# Side-chain replacements in a minibinder against a Streptomyces SH3b domain-containing protein

The starting design is a 71-residue minibinder that lays two helices against its target, an SH3b domain-containing protein from Streptomyces.

Target sequence: MMSRLRRLAGTAAAAAVVTGTMGASPAAAAAPPELPAAVQGMCSGTATDRVEVVVDKGYIRTGYYQSTSVVKTVYRGASLAFFDSVRNKYGNEWFKVQYSNRTNDWCGWIYTGSVW

Starting binder sequence: VAERFGDEELSDAELREQLRYFRRLYRDARRRMRREGGGSALKRRLLQAAESPIAFREAELEERRRARAAR

A model of the two together, with the target as the first chain:
Amino acid sequence: MMSRLRRLAGTAAAAAVVTGTMGASPAAAAAPPELPAAVQGMCSGTATDRVEVVVDKGYIRTGYYQSTSVVKTVYRGASLAFFDSVRNKYGNEWFKVQYSNRTNDWCGWIYTGSVW
Amino acid sequence: VAERFGDEELSDAELREQLRYFRRLYRDARRRMRREGGGSALKRRLLQAAESPIAFREAELEERRRARAAR
């Protein structure tokens, strides 16, 4: 088990400083094998609030790390149902959200820097 | 892309760059909260989510400074 500083001091700038080409990284520190997966379909549970995408492109992902796959790209102004939050091991907070259109629902994790 | 999360050690300069980004996020969150007339619980959580990474990076830089002084 890493010390609090090592875990808390992990690189966390991804959402803020992502300026380059997307590179896939394997999950470090043994990424959880059964992340609360964002799958096509509704989130389980009850939404308790809504947030809006405030960046040009937001990514709803299968897990609460930038290394996880994108389930759905959402754009500025999109409204998302909020279900839960988690702070990952790098100190970055992610929201469990649902995006819906006329025909589909997507459930997954979005970095909180992308929403308001 | 920013998949350098994890146990990789960032330089002091990289940590300060991340601090600039997160401080900008925090100022933006405060501005939005003020514009909206105060905070729902979720907006307060969003403000805290912008603030927490700042404390992380400041604590790491402080730890490194103490370690250097102890040598």

All structures and binding effects described here are computed, and none has been measured.

From the binder's first helix, Ala29, Arg32 and Met33 gather around target Trp116, to which Glu36 makes a hydrogen bond. On the second helix, Leu42 rests against target Asp49, Val51, Phe82 and Phe95, while Leu46 spans target Phe95, Thr112 and Trp116. Each trial modifies the template, meaning the best design so far, and is compared with it.

## Trial 1: L25W

With L25W in the first helix, predicted binding is much weaker. Leu25 only grazes target Tyr111 and Gly113, and the variant cannot be placed reliably. The bulky indole may lack room at this edge of the interface.

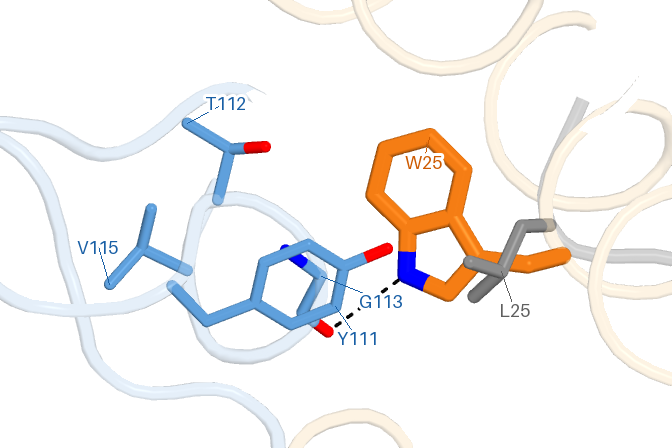
L25W beside target Tyr111, Thr112, Gly113 and Val115, with the old side chain gray, the new one orange and target residues blue. Dashes in these pictures mark polar contacts in a single prediction; the description keeps to bonds found in a majority of the models.

## Trial 2: E3H

E3H, in the binder's N-terminal loop, leaves predicted binding about the same and is not adopted. Although the pose shifts, both side chains merely brush target Gln66, so little appears to be gained or lost.

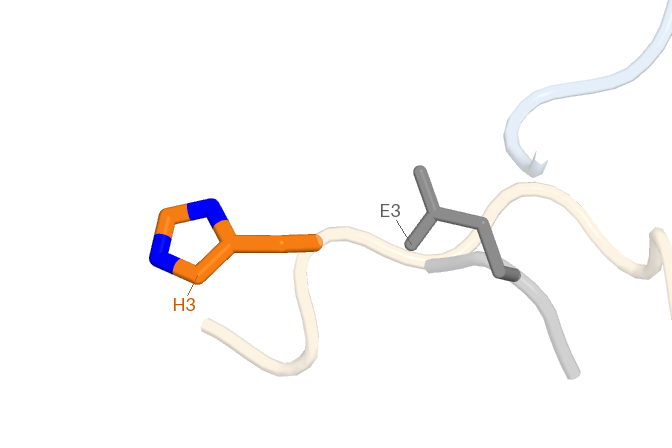
E3H, with the old binder laid onto the new pose and no target residue near enough to draw.

## Trial 3: R4Q, R45E and L46A

Together, R4Q, R45E and L46A have a large negative predicted effect, leaving no dependable model of the complex. In the template, loop residue Arg4 hardly reaches the target, but Arg45 hydrogen-bonds to target Ser85 and lies against Glu93 and Phe95. Glutamate at 45 could repel target Glu93, while alanine at 46 removes much of a central hydrophobic side chain. Either might account for the loss.

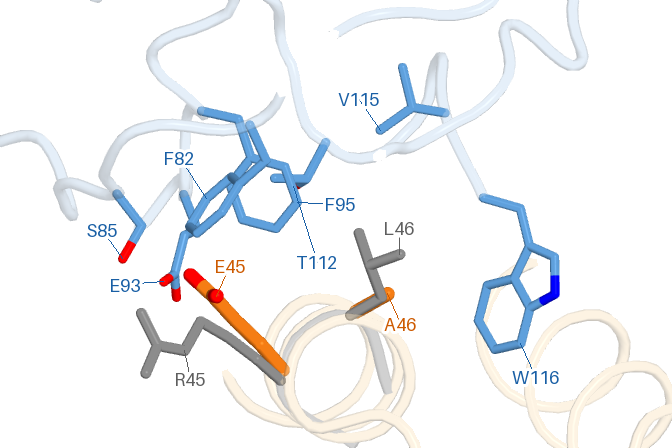
R45E and L46A laid onto the earlier pose, near target Ser85, Glu93, Phe95 and Trp116.

## Trial 4: E8D and A29R

Predicted binding is stronger with E8D and A29R, and this variant becomes the template. Arg29 keeps alanine's contact with target Trp116 and adds hydrogen bonds to the target backbone at Thr112 and Val115, a task suited to its long reach and guanidinium donors. Loop position 8 has no lasting contact before or after, making A29R the likelier cause, though it is not tested alone. As the pose shifts, binder Arg32 leaves target Val54 and binder Arg45 leaves target Glu93.

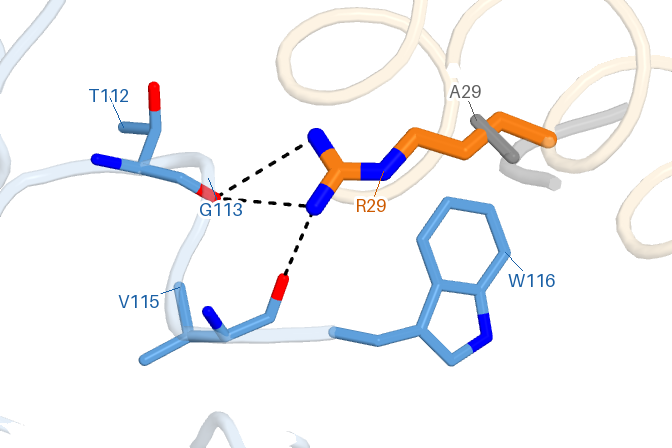
A29R with target Thr112, Gly113, Val115 and Trp116.

## Trial 5: G6V, R29V and L42H

The variant carrying G6V, R29V and L42H is a far poorer predicted binder, and its placement is uncertain. Valine cannot reproduce the side-chain hydrogen bonds of Arg29, and histidine brings a polar ring to the largely hydrophobic site of Leu42. Gly6 has no regular target partner, although replacing it could restrict the loop.

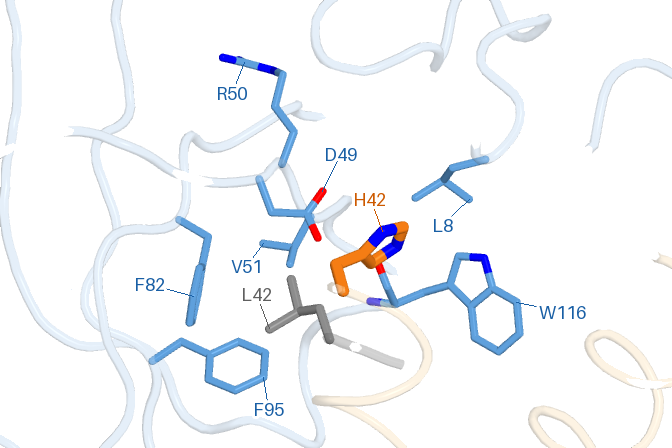
L42H among target residues including Asp49, Val51, Phe82 and Phe95.

## Trial 6: R4I, R29L and P53Q

R4I, R29L and P53Q make predicted binding much weaker, again without a trustworthy pose. Arg4 has no persistent contact, and Pro53 in the second helix only skims target Gly91 and Asn92. Losing the hydrogen bonds from Arg29 to the target backbone is a plausible cause, shared with the previous trial.

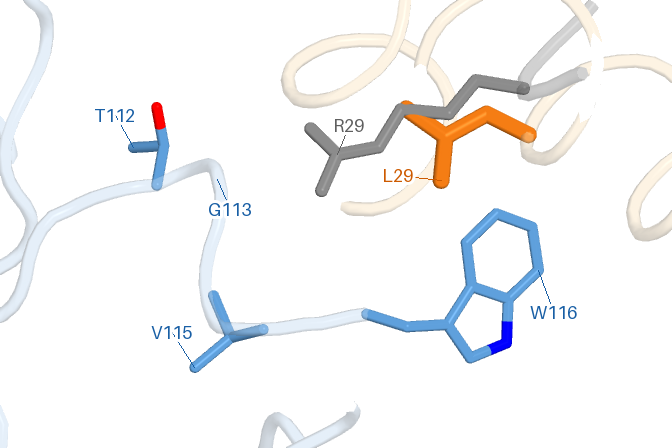
R29L beside target Thr112, Gly113, Val115 and Trp116.

## Trial 7: R32K, L42F and R57K

The predicted effect of R32K, L42F and R57K is strongly negative. Lys32 still meets target Trp116, and Phe42 keeps leucine's neighbours, but Lys57 in the second helix loses arginine's hydrogen bond to the backbone of target Tyr90. Binder Leu46 also parts from target Thr112, while binder Phe22 gains contact with target Tyr111. The larger ring at 42 may disturb the seating of the helix, but its share cannot be separated.

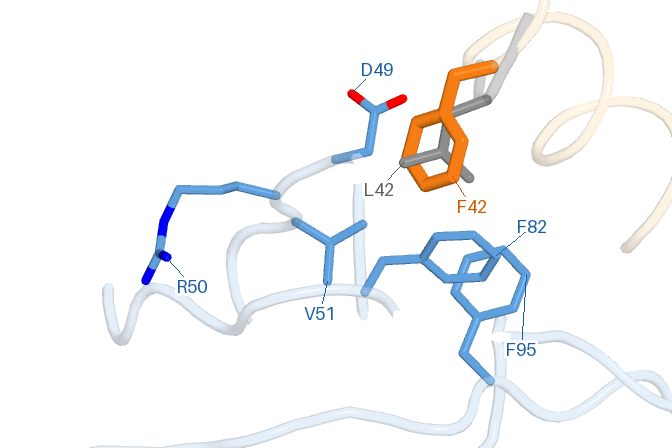
L42F with target Asp49, Arg50, Val51, Phe82 and Phe95.

## Trial 8: L42I

L42I alone gives a better predicted binder and is carried forward. Isoleucine meets target Asp49, Val51, Phe82 and Phe95 just as leucine does, so the contacts do not explain the gain. Branching closer to the backbone may fit this hydrophobic patch more snugly.

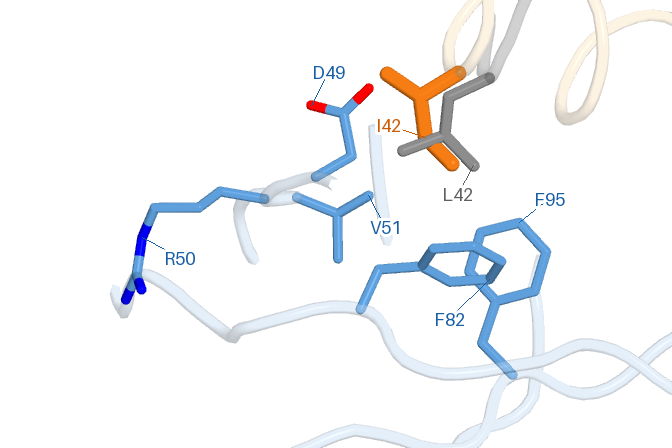
L42I against target Asp49, Arg50, Val51, Phe82 and Phe95.

## Trial 9: G6P, F56E and R57Y

Predicted binding is essentially unchanged by G6P, F56E and R57Y, so the template stays. In a different pose, Pro6 lies against target Lys89. Position 56 in the second helix trades packing against target Tyr90 and Gly91 for a salt bridge to Arg87, while Tyr57 lacks arginine's hydrogen bonds to target Tyr90 and Asn92. These gains and losses may cancel.

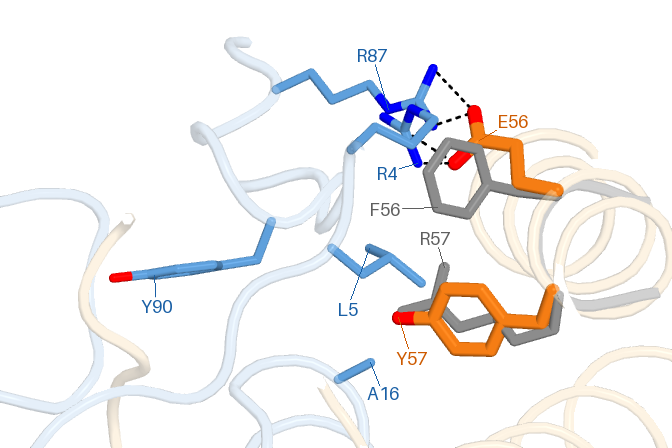
F56E and R57Y near target Ala16, Arg87 and Tyr90, with the old binder laid onto the new pose.

## Trial 10: A2S, I42N and R57L

A2S, I42N and R57L weaken predicted binding. The binder takes a different pose, with loop position 2 still making only glancing contacts. Asn42 hydrogen-bonds to target Asp49 but gives up Val51, and Leu57 loses the bonds to target Tyr90 and Asn92. The new polar interaction apparently fails to repay these losses.

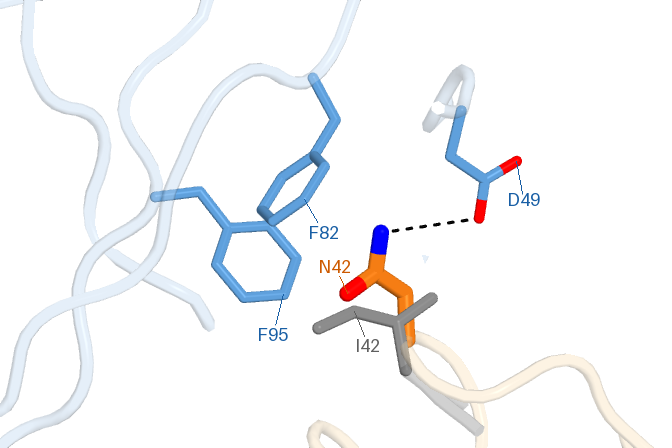
I42N near target Asp49, Phe82 and Phe95, with the old binder laid onto the new pose.

## Trial 11: M33R, K43R and L46M

Combining M33R, K43R and L46M yields a much poorer predicted binder. Both arginines, one on each helix, stay against target Trp116, while Met46 exchanges target Thr112 for Val51. Binder Glu36 and Ser52 even gain interactions, so the contacts give no clear account of so large a loss. Extra charge near the indole, or a more flexible side chain at 46, could contribute.

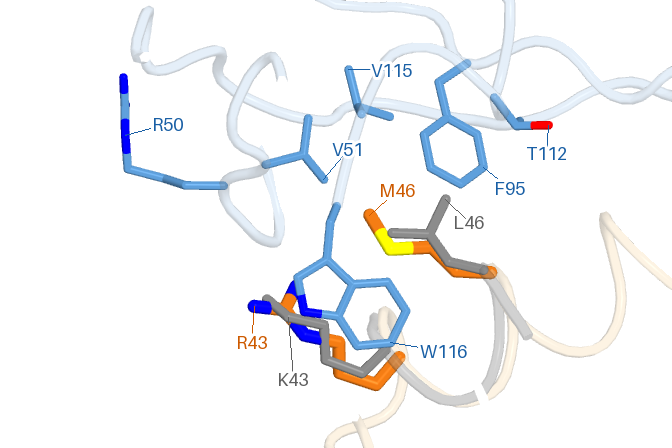
L46M and K43R with target Val51, Phe95, Thr112 and Trp116.

## Trial 12: I42A

On its own, I42A has a negative predicted effect. Alanine no longer reaches target Val51 or Phe95, and binder Arg57 loses its bond to the backbone of target Tyr90. New hydrogen bonds from binder Ser40 and the backbone of Ala41 and Ala42 to target Asp49 do not appear to compensate, suggesting that this site needs hydrophobic bulk.

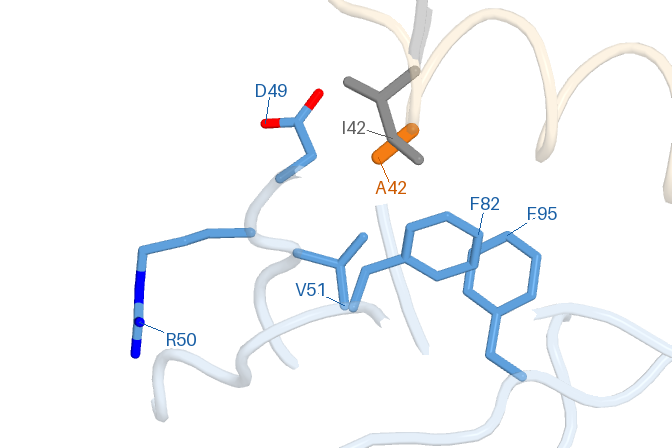
I42A beside target Asp49, Arg50, Val51, Phe82 and Phe95.

## Trial 13: E3D and A49V

Predicted binding is weaker after E3D and A49V. In this template, Glu3 lies against target Tyr59, Gln66 and Tyr111, bonds through its backbone to Gln66 and forms a salt bridge with Arg61. The shorter aspartate retains only the salt bridge. On the second helix, Val49 keeps alanine's contacts with target Glu93 and Thr112, while binder Arg45 leaves target Phe82 and pairs with Glu93. Lost packing at either site could be responsible.

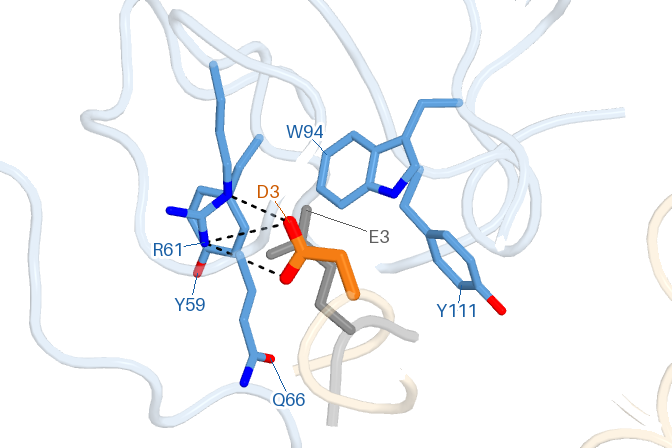
E3D with target Tyr59, Arg61, Gln66, Trp94 and Tyr111.

## Trial 14: G6H and F56Y

The predicted effect of G6H and F56Y is roughly neutral, and neither is kept. His6 remains at the fringe, and Tyr56 covers target Tyr90 and Gly91 as phenylalanine does, so the added hydroxyl seems tolerated. Binder Asp7 loses a backbone hydrogen bond to target Tyr90 without evident net cost.

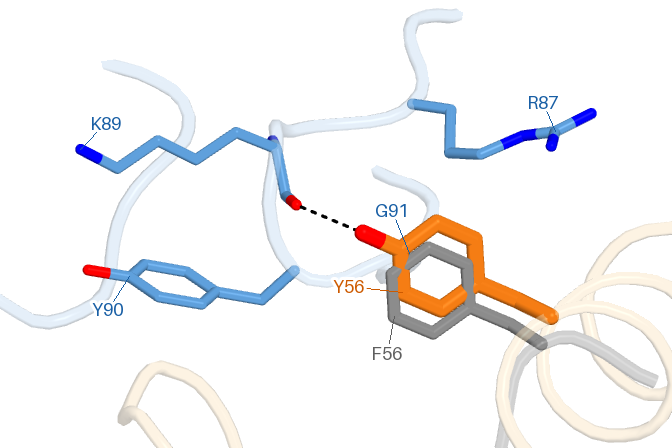
F56Y beside target Arg87, Lys89, Tyr90 and Gly91.

## Trial 15: D7I, F22Q and R45K

D7I, F22Q and R45K strengthen predicted binding, and all enter the template. On the first helix, Gln22 hydrogen-bonds to target Tyr111, which phenylalanine scarcely contacts. Ile7 stays against target Tyr90 but sheds aspartate's hydrogen bonds, and Lys45 keeps target Phe82 and Phe95 while losing Ser85. The pose shifts, and binder Glu3 releases target Arg61 and Gln66.

With so much lost, the contacts explain the gain only partly. The new bond may help, as may sparing Asp7's charge the cost of leaving water, but no replacement is isolated.

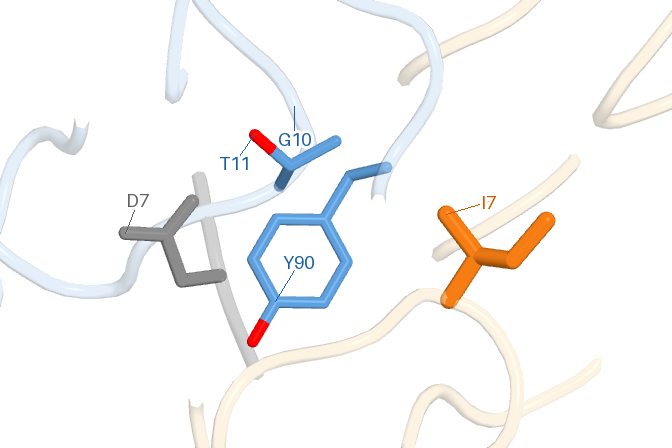
D7I near target Gly10, Thr11 and Tyr90, with the old binder laid onto the new pose.

## Trial 16: Q22F, I42A and K43R

With Q22F, I42A and K43R, the design is a poorer predicted binder. Phe22 forfeits the hydrogen bond to target Tyr111, and Ala42 again falls short of target Val51 and Phe95. In the shifted pose, Arg43 stays on target Trp116 but binder Met33 leaves it. The result agrees with I42A alone, so the cost of the other replacements is unclear.

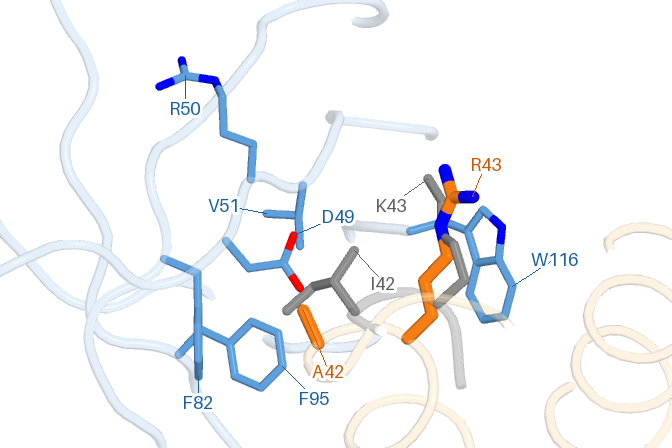
I42A and K43R with target Asp49, Val51, Phe82, Phe95 and Trp116.

## Trial 17: R24E, E36I and L46G

Predicted binding becomes far weaker with R24E, E36I and L46G. On the first helix, position 24 has no consistent partner in either form, and Ile36 loses the hydrogen bond to target Trp116. The pose shifts, and Gly46 retains only a trace of leucine's packing against target Phe95, Thr112, Val115 and Trp116. Glycine probably leaves a cavity and may destabilize the helix, although the other replacements could add to the loss.

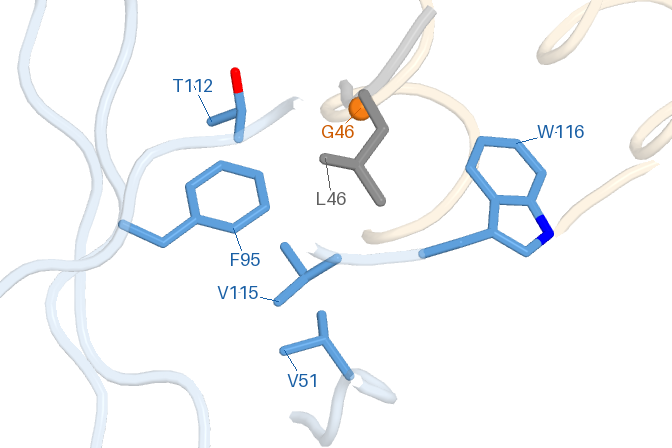
L46G among target Val51, Phe95, Thr112, Val115 and Trp116.

## Trial 18: I7L, Q18R and A49R

I7L, Q18R and A49R have a strongly negative predicted effect. Leu7 loses target Tyr90, and Arg18 on the first helix just reaches target Val17. Arg49 forms a salt bridge with target Glu93 but also approaches the positive charge of target Arg87. Its bulk and that repulsion may drive the shift in pose, in which binder Arg29 loses its bond to target Val115 and binder Lys45 leaves target Phe82.

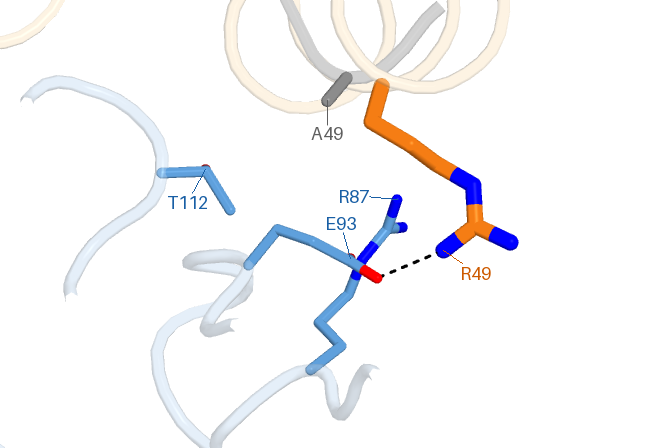
A49R beside target Arg87, Glu93 and Thr112.

## The final design and what the target favors

The best design is the template from trial 15, a much better predicted binder than the start, with a confidently modelled interface. It carries D7I, E8D, F22Q, A29R, L42I and R45K.

Final binder sequence: VAERFGIDELSDAELREQLRYQRRLYRDRRRRMRREGGGSAIKRKLLQAAESPIAFREAELEERRRARAAR

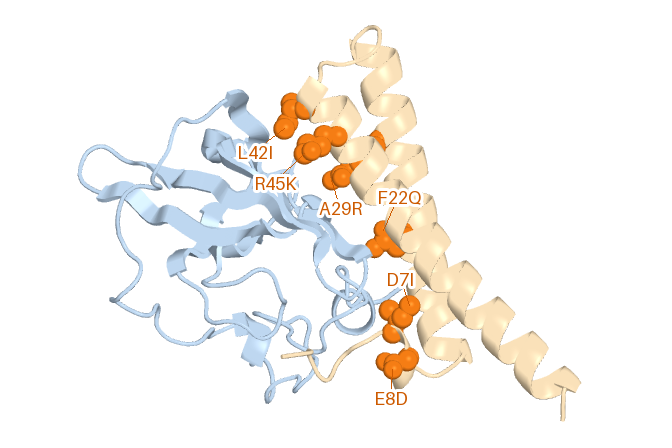
The final complex, with the target pale blue, the binder pale orange and side chains that differ from the start as orange spheres.

The predictions favor branched aliphatic side chains over the target surface formed by Val51, Phe82, Phe95 and Trp116. The evidence is cleanest at binder position 42, where isoleucine outperforms leucine and alanine in single replacements. Combined replacements support leucine at 46, a small residue at 49, and arginine at 29 to bond with the target backbone. Binder Arg32, Met33, Glu36 and Lys43 complete the enclosure of target Trp116. At the rim, Gln22 and Arg57 supply hydrogen bonds to target Tyr111 and Tyr90, while binder positions 6 and 56 appear more permissive.

The predictions disfavor tryptophan at binder position 25. With less certainty, because these replacements come in groups, they also disfavor polar or aromatic residues at 42, small ones or methionine at 46, hydrophobic ones at 29, glutamate at 45 and arginine at 49. Above all, they favor keeping the hydrophobic centre filled and adding hydrogen bonds around it.